Interviewer: How does an antibody grip a surface where charged side chains crowd around small nonpolar patches and exposed backbone? That is the problem at this site on an antibiotic biosynthesis monooxygenase from Sulfobacillus.

The target sequence is: MVVLTAHYVTRPEDTDAILTDLATMTELVRMHEPGCAEYRVLRRVDQPHELLLYEAYQDQAALEAHSATAYFQEIVLGRIVPRLISRERTLWTVAGDPV

The starting antibody Fv, numbered sequentially along each chain, is: VH: QVQLPESGPRLVKPSETLSLTCSVSGESISSSGKHWTWIRQHPGKGLEWIGNILYIGITRYSPSLKTRLTISIDTSKNQFYLRLNSATAADTAVYYCARVRFGDEGNSLVVYYMVVWGQGTTVTVSS VL: DIVMTQSPLSLPVTPGEPASISCRSSQSLQASEVNSYLDWYLQKPGQSPQLLIYLNSNRASGVPDRFSGSGSGTYFTLKISRVEAEDVGVYYCMQREEEPYTFGQGTKVEIK

Predicted starting complex, target first:
């Protein structure tokens, strides 16, 4: 299990448009990516213009397949990232997993 | 090295179906990350985006053409297609296929946009 | 649909001199302080269009640094700092803020 977190800082006026695009991403991932176990978009309670994407993939190949999809590249790279103030991605493993 | 020659009939009669093929060479049409796109150029009116297809079959269509338009893909032939039903004189144009890609530099805000165009093919809709 | 309006429609130039083309959109294309969903294309005589600038200010691969894009909101400018003979052709702006993606009517750049 490979977990990725993506921390997005948005301008407050852009947050709702970005959440709409991420809802489209969530549906596309659900429909086309059986290797993605979880794809969650979280909104920070105290700072609602900050978003955290929690993404769980069965293995590294599933994560790479996600990044290679045309819809990820268009929606995330072509629409969302140009609007962001900052973007920080971190890889994790499940702490109790043997490898 | 990617080439996108367009082909199909150059003369189409009104009310008939306009059908074009884009033949992709130099790469696989099923390689991920690509948007296989149709654009046309009207005499005196300029460029118009028609729509695109992803190799998994997801399509986007210009709303003004949507009711007449089908874009499809055949990965075994490395081709994608344009069909526009009920042709009229307003459909007379040079038709281009294009490959659109996006990229990034990983953990940054730097993004890339890349477009390769075919050479174009002229279609005339006339009696 | 977002309407894109270019000015001028015809631009005679002298090699070595600067040139400027404007593009106005019927609604904001703003993505961030530096990015807008606005691209520039050049169609040289007898050729297909080629991408020059994306997201308002980023040069596409292989595009000389004499080309630059600027502007924000609804008004954008493509500048050529020193026109060369190979820069003749028709320049188009295109928005991709919302579908359908739409182009300006074009600006024909030609040598005086």
């Amino acid at each position: 299990m490979v977990v990725l977190t993506a921390h997005y800082v948005t301008r407050p006026e852009d947050t709702d448009a970005i959440l709409t695009d991420l809802a489209t991403m969530t549906e596309l991932v659900r429909m086309h990516e059986p290797g993605c176990a979880e794809y969650r978009v979280l909104r920070r309670v105290d700072q609602p213009h900050e978003l955290l994407l929690y993404e769980a993939y069965q293995d590294q190949a599933a994560l790479e397949a996600h990044s290679a999809t045309a819809y990820f590249q268009e929606i995330v790279l072509g629409r969302i990232v140009p609007r962001l103030i900052s973007r920080e991605r971190t890889l994790w493993t499940v702490a109790g997993d043997p490898v | 090295q990617v080439q996108l020659p367009e082909s199909g009939p150059r003369l189409v009669k009104p009310s008939e179906t306009l059908s074009l093929t884009c033949s992709v060479s130099g790469e696989s049409i099923s390689s991920s990350g690509k948007h296989w796109t149709w654009i046309r150029q009207h005499p005196g009116k300029g460029l118009e985006w028609i729509g695109n297809i992803l190799y998994i079959g997801i399509t986007r269509y210009s709303p003004s053409l949507k009711t007449r338009l089908t874009i499809s893909i055949d990965t075994s032939k490395n081709q994608f297609y344009l069909r526009l039903n009920s042709a009229t004189a307003a459909d007379t144009a040079v038709y281009y296929c294009a490959r659109v890609r996006f990229g990034d530099e990983g953990n940054s805000l730097v993004v890339y946009y890349m477009v390769v165009w075919g050479q174009g093919t002229t279609v005339t809709v006339s009696s | 649909d977002i309407v894109m309006t270019q000015s001028p429609l015809s631009l005679p130039v002298t090699p070595g001199e600067p040139a400027s083309i404007s593009c106005r959109s019927s609604q904001s294309l703003q993505a961030s302080e530096v990015n807008s969903y606005l691209d520039w294309y050049l169609q040289k005589p007898g050729q297909s269009p080629q991408l020059l600038i994306y997201l308002n200010s980023n040069r596409a691969s292989g595009v000389p640094d004499r080309f630059s894009g600027s502007g924000s909101g609804t008004y954008f400018t493509l500048k050529i700092s020193r026109v060369e003979a190979e820069d003749v052709g028709v320049y188009y702006c295109m928005q991709r803020e919302e579908e359908p993606y739409t182009f300006g009517q074009g600006t024909k750049v030609e040598i005086k």

Designer: It has to combine packing with suitable partners for the polar groups it covers. Every structure and outcome here comes from comparing computed models, not from measurement.

Interviewer: What happens with heavy-chain N107L, S108T and L109F?

Designer: Affinity is expected to fall sharply. Originally, N107 and S108 hydrogen-bond to the target strand at R89 and R87, while L109 rests against target V81 and S86. The candidate cannot be placed reliably, so its contacts offer no explanation.

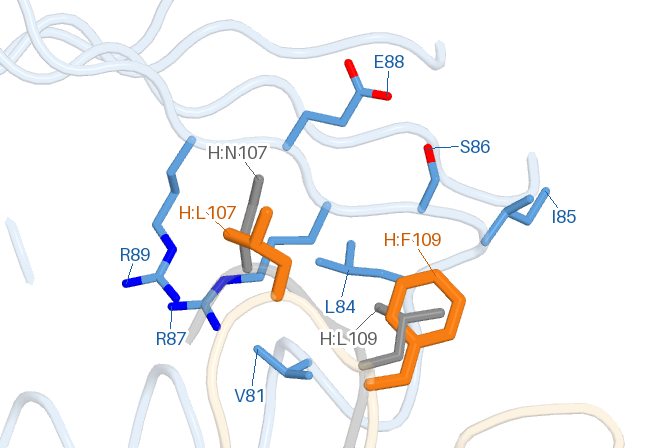
Heavy-chain L109F and N107L near target V81, S86 and R89, with old side chains gray, new ones orange and target residues blue. Each close-up shows one of several predicted models, with close polar atoms joined by dashes; only those that persist from model to model count as bonds in the text.

Interviewer: And heavy-chain F102D with light-chain S32R?

Designer: They are expected to reduce affinity greatly. F102 lies across target Q73, E74 and G78, and S32 bonds to the backbone of target P82. Aspartate might be repelled by E74, but the new binding geometry is too uncertain to tell.

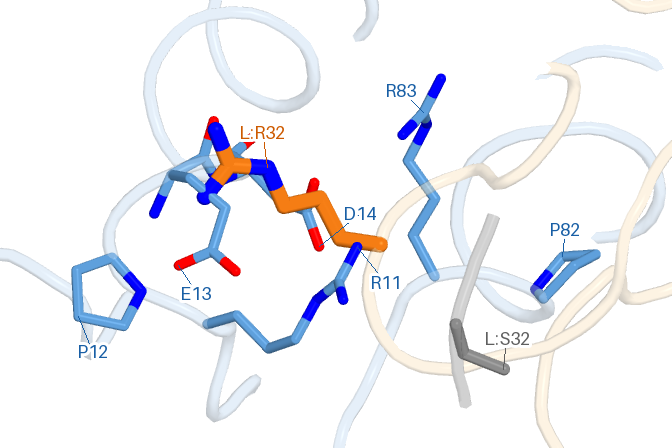
Light-chain S32R, laid onto the earlier pose, near target R11, P82 and R83.

Interviewer: What about heavy-chain H35T, F102L and N107E?

Designer: A large loss of affinity is predicted. Threonine hardly reaches target A70 and E74, which histidine covers, and glutamate gives up asparagine's hold on target E88 and R89. Leucine shifts toward target Q73 and L77. New contacts elsewhere apparently cannot compensate.

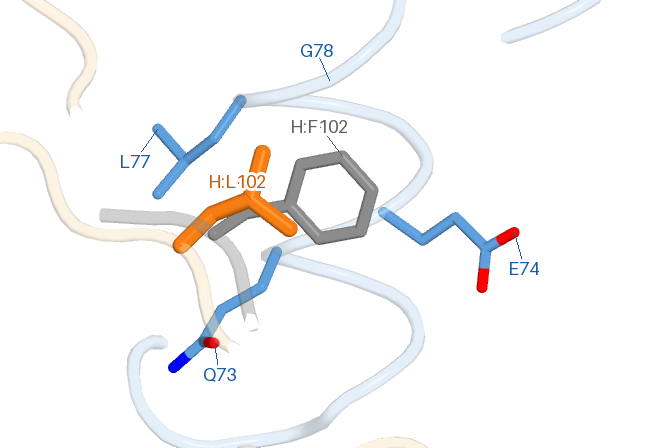
Heavy-chain F102L beside target Q73, E74, L77 and G78.

Interviewer: How do heavy-chain K34D and G106T fare?

Designer: Expected affinity drops steeply. Position 34 only grazes target A70 either way. Threonine loses glycine's backbone hydrogen bond to target R87, perhaps because branching restricts the loop, though the charge reversal at 34 could also matter.

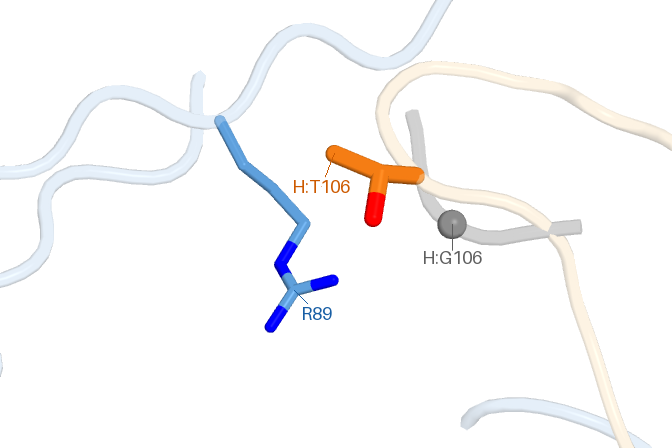
Heavy-chain G106T near target R89.

Interviewer: What do heavy-chain L54M and F102Y do with light-chain Y101R?

Designer: Together they are expected to enhance affinity. Flexible methionine keeps leucine's contact with target A70 and adds Y71, while tyrosine preserves phenylalanine's packing. Light-chain R101 turns a hydrogen bond with target E74 into a salt bridge. Any of these may contribute, and all three carry forward in the best design so far.

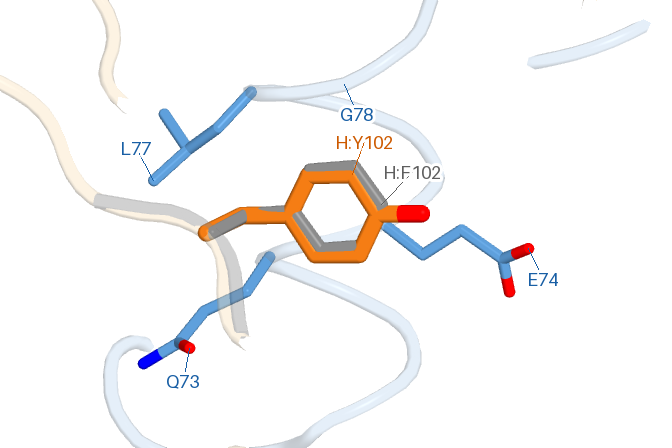
Heavy-chain F102Y beside target Q73, E74, L77 and G78.

Interviewer: Building on that, what about light-chain E33S and E97L?

Designer: This candidate is predicted to bind far more weakly. Position 33 has no stable contact before or after. Leucine retains E97's backbone bond to target R79 but cannot form its salt bridge with R83, suggesting that the negative charge matters.

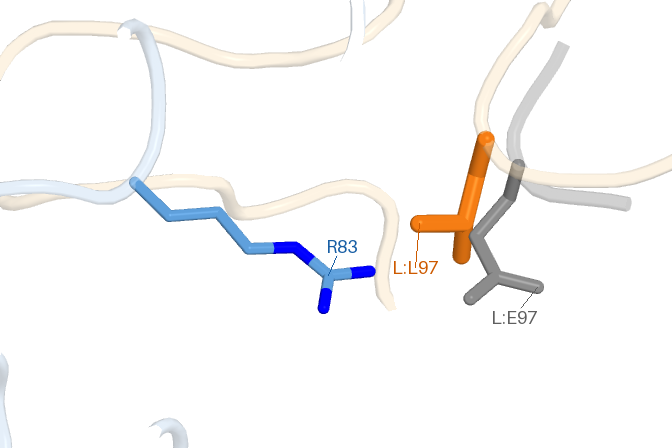
Light-chain E97L near target R83.

Interviewer: And heavy-chain D104G with G106E?

Designer: Predicted affinity rises. Glycine surrenders aspartate's salt bridge with target R87 and most of its contact with L77. However, E106 pairs with target R89, and the backbone of heavy-chain E105 takes over the bond to R87 from G106. Moving the glycine may let the loop settle better. Both replacements join the best design so far.

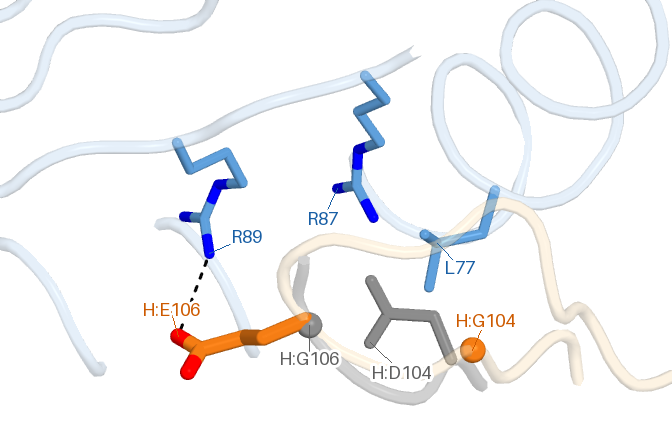
Heavy-chain D104G and G106E with target L77, R87 and R89.

Interviewer: What follows from heavy-chain H35R and light-chain S32G?

Designer: The pair is expected to reduce affinity. Arginine trades histidine's packing and bond to target A70 for a salt bridge with E74, while heavy-chain R60 loses its own, so the arginines may compete. Glycine drops serine's bond to target P82 and bonds to R11 instead.

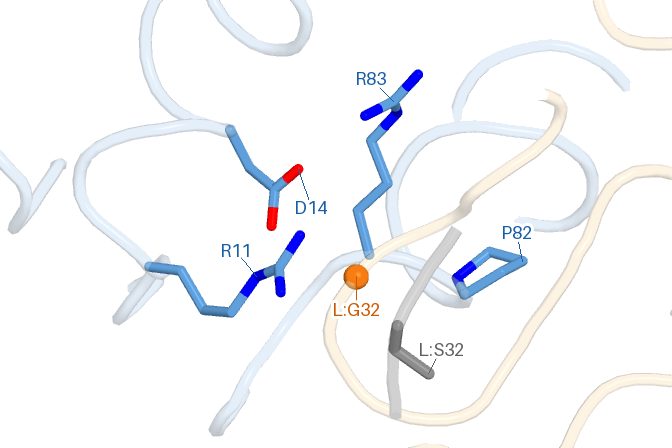
Light-chain S32G near target R11, D14, P82 and R83.

Interviewer: How about heavy-chain S108F with light-chain R96G?

Designer: Much weaker binding is expected. S108 only brushes target V81 and R87, as R96 does G78 and R79. Those faint contacts don't explain the loss, and no dependable pose emerges.

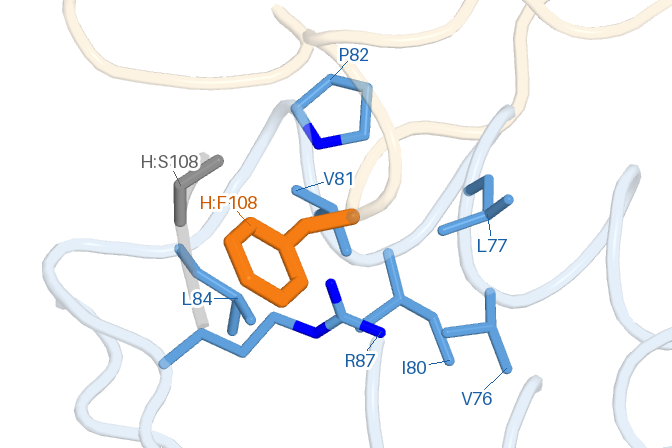
Heavy-chain S108F, laid onto the earlier pose, near target L77, V81 and R87.

Interviewer: And heavy-chain G103Y with light-chain R96E?

Designer: Again, predicted affinity falls heavily, and the antibody's placement is uncertain. G103 scarcely meets target L77, and R96 is similarly peripheral. Either might support loop shape, but that is conjecture.

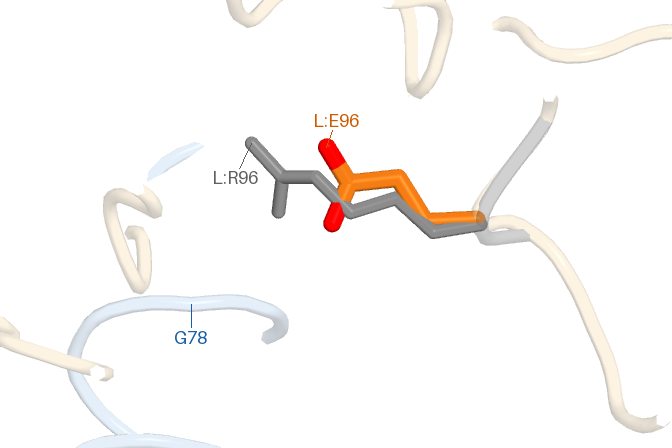
Light-chain R96E, laid onto the earlier pose, near target G78.

Interviewer: What do heavy-chain H35F and L109P do?

Designer: They are expected to reduce affinity substantially. Phenylalanine still covers target A70 and E74 but cannot make histidine's hydrogen bond to the A70 backbone. Proline loses most of leucine's packing against target V81, L84 and S86, and may also bend the loop.

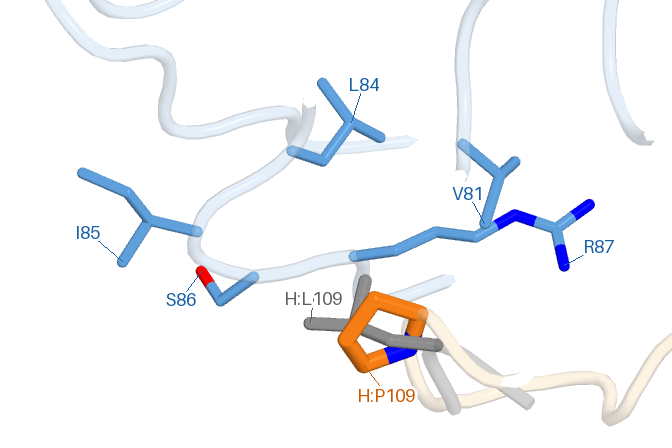
Heavy-chain L109P near target V81, L84, I85 and S86.

Interviewer: Suppose heavy-chain G33S and I56F accompany light-chain N35D?

Designer: Modelled affinity is far lower. Serine loses glycine's backbone bond to target A68, and phenylalanine keeps target Y71 but leaves H32. Light-chain D35 loses the bond to the target's P82 backbone, plausibly because aspartate, unlike asparagine, has no side-chain donor for a carbonyl.

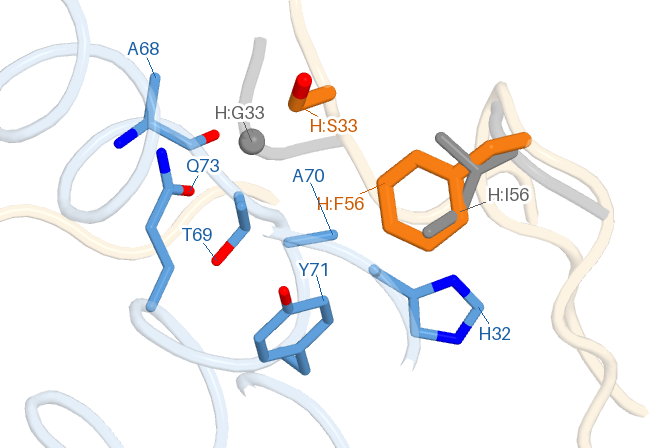
Heavy-chain G33S and I56F near target H32, A68, A70 and Y71.

Interviewer: What about heavy-chain Y55S with light-chain E99W?

Designer: These are expected to enhance affinity. Tryptophan lies against target E74, where glutamate puts a like charge. Relieving that repulsion plausibly helps, even though light-chain R101 loses its salt bridge. Position 55 makes no lasting contact either way, but could act indirectly. Both replacements enter the best design so far.

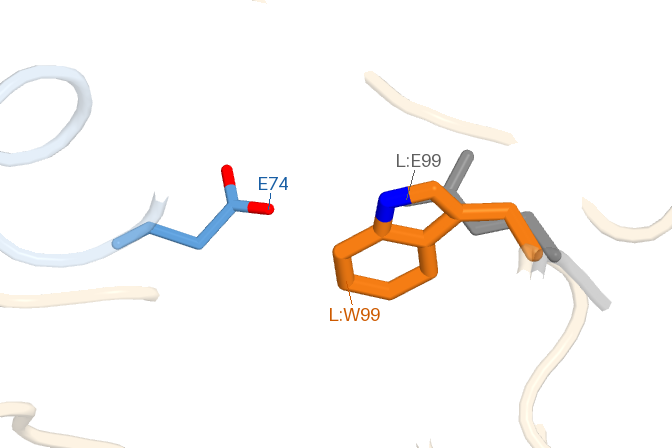
Light-chain E99W beside target E74.

Interviewer: How do heavy-chain M54F and light-chain E33G compare?

Designer: Expected affinity declines. Phenylalanine meets target A70 and Y71 just as methionine does, but heavy-chain H35 and I56 lose packing there, so the rigid ring may disturb its neighbours. Glycine also removes a glancing contact with target R11.

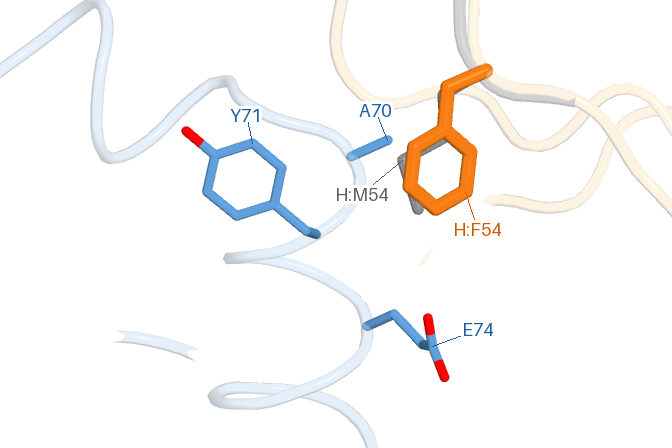
Heavy-chain M54F near target A70, Y71 and E74.

Interviewer: And heavy-chain Y102F with L109P?

Designer: The prediction is weaker binding. Either ring at 102 covers target Q73, E74 and G78, whereas proline again sheds leucine's packing and just skims V81. That makes proline the likelier cause, although no candidate isolates it.

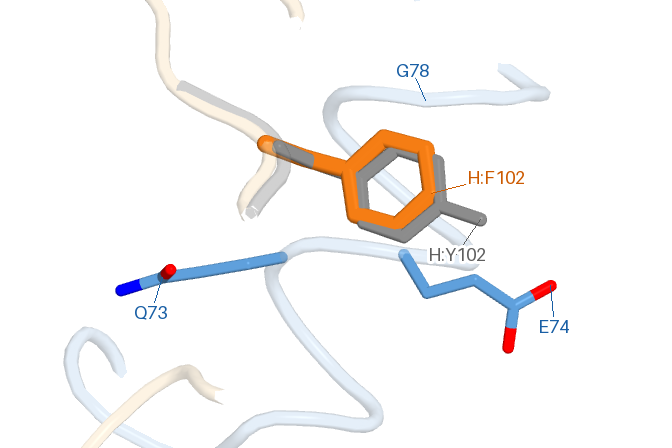
Heavy-chain Y102F beside target Q73, E74 and G78.

Interviewer: What happens with heavy-chain N107Q and V111W?

Designer: They are expected to reduce affinity. Glutamine keeps the bond to the target's R89 backbone but loses asparagine's packing. Tryptophan contacts target V81 and P82, where valine contacts L77 and V81. Extra size seems to shift the fit without improving it.

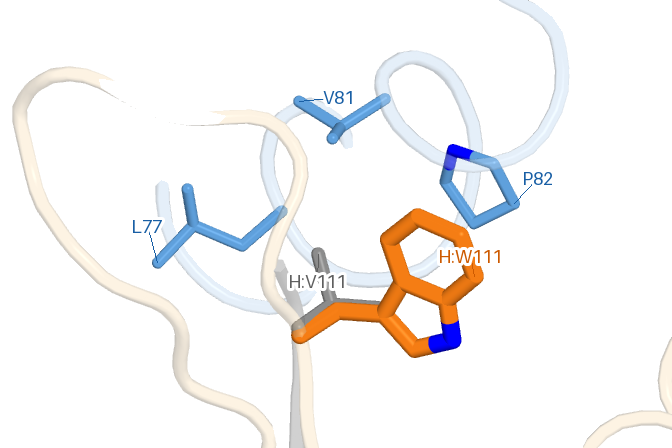
Heavy-chain V111W near target L77, V81 and P82.

Interviewer: And heavy-chain S32N with light-chain R96S?

Designer: A steep fall in affinity is predicted. S32 sits against target A68 beforehand, but the candidate has no trustworthy pose to compare. Every candidate replacing R96 shares this problem, hinting at a structural role, though each carries another replacement.

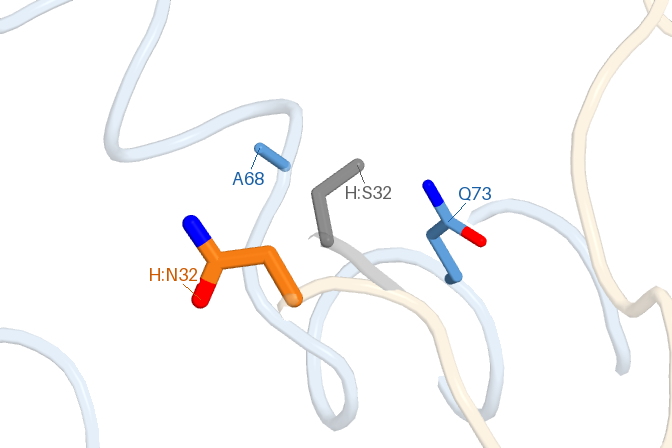
Heavy-chain S32N near target A68 and Q73.

Interviewer: Which design comes out best overall?

Designer: The one combining heavy-chain L54M, Y55S, F102Y, D104G and G106E with light-chain E99W and Y101R. Its interface is confidently modelled, and its expected affinity is far above that of the starting design.

Its sequence is: VH: QVQLPESGPRLVKPSETLSLTCSVSGESISSSGKHWTWIRQHPGKGLEWIGNIMSIGITRYSPSLKTRLTISIDTSKNQFYLRLNSATAADTAVYYCARVRYGGEENSLVVYYMVVWGQGTTVTVSS VL: DIVMTQSPLSLPVTPGEPASISCRSSQSLQASEVNSYLDWYLQKPGQSPQLLIYLNSNRASGVPDRFSGSGSGTYFTLKISRVEAEDVGVYYCMQREEWPRTFGQGTKVEIK

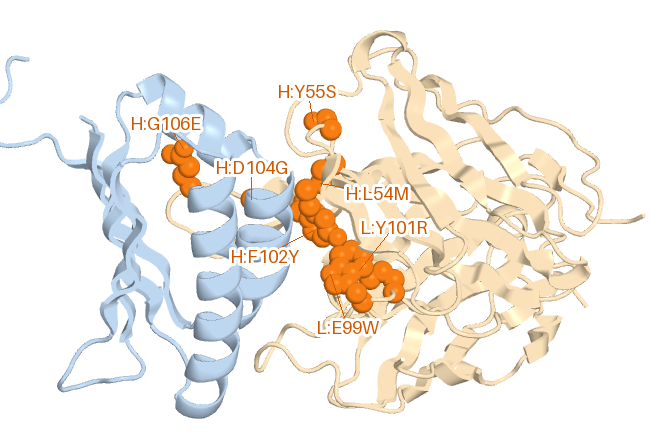
The whole final complex, with the target pale blue, the binder pale orange and side chains that differ from the start as orange spheres.

Interviewer: So what does this target want from a binder?

Designer: Since replacements come in groups, individual preferences are inferences. Around target H32, A70 and Y71, the predictions favor nonpolar, nonaromatic side chains at heavy-chain 54, 56 and 58, with heavy-chain H35 both packing and hydrogen-bonding. Target E74 suits rings at heavy-chain 102 and light-chain 99, plus a positive partner in heavy-chain R60. Target R79 and R83 suit the negative charge of light-chain E97 alongside light-chain Y37, and the patch around target V81 suits the aliphatic heavy-chain L109 and V111.

The predictions also favor keeping the small residues that bond to exposed target backbone: heavy-chain G33 at A68, heavy-chain N107 at R89, and light-chain S32 and N35 at P82. They argue against an acid beside target E74, proline at heavy-chain 109, extra bulk along heavy-chain 107 to 111, and replacing light-chain R96, however little of the target it touches.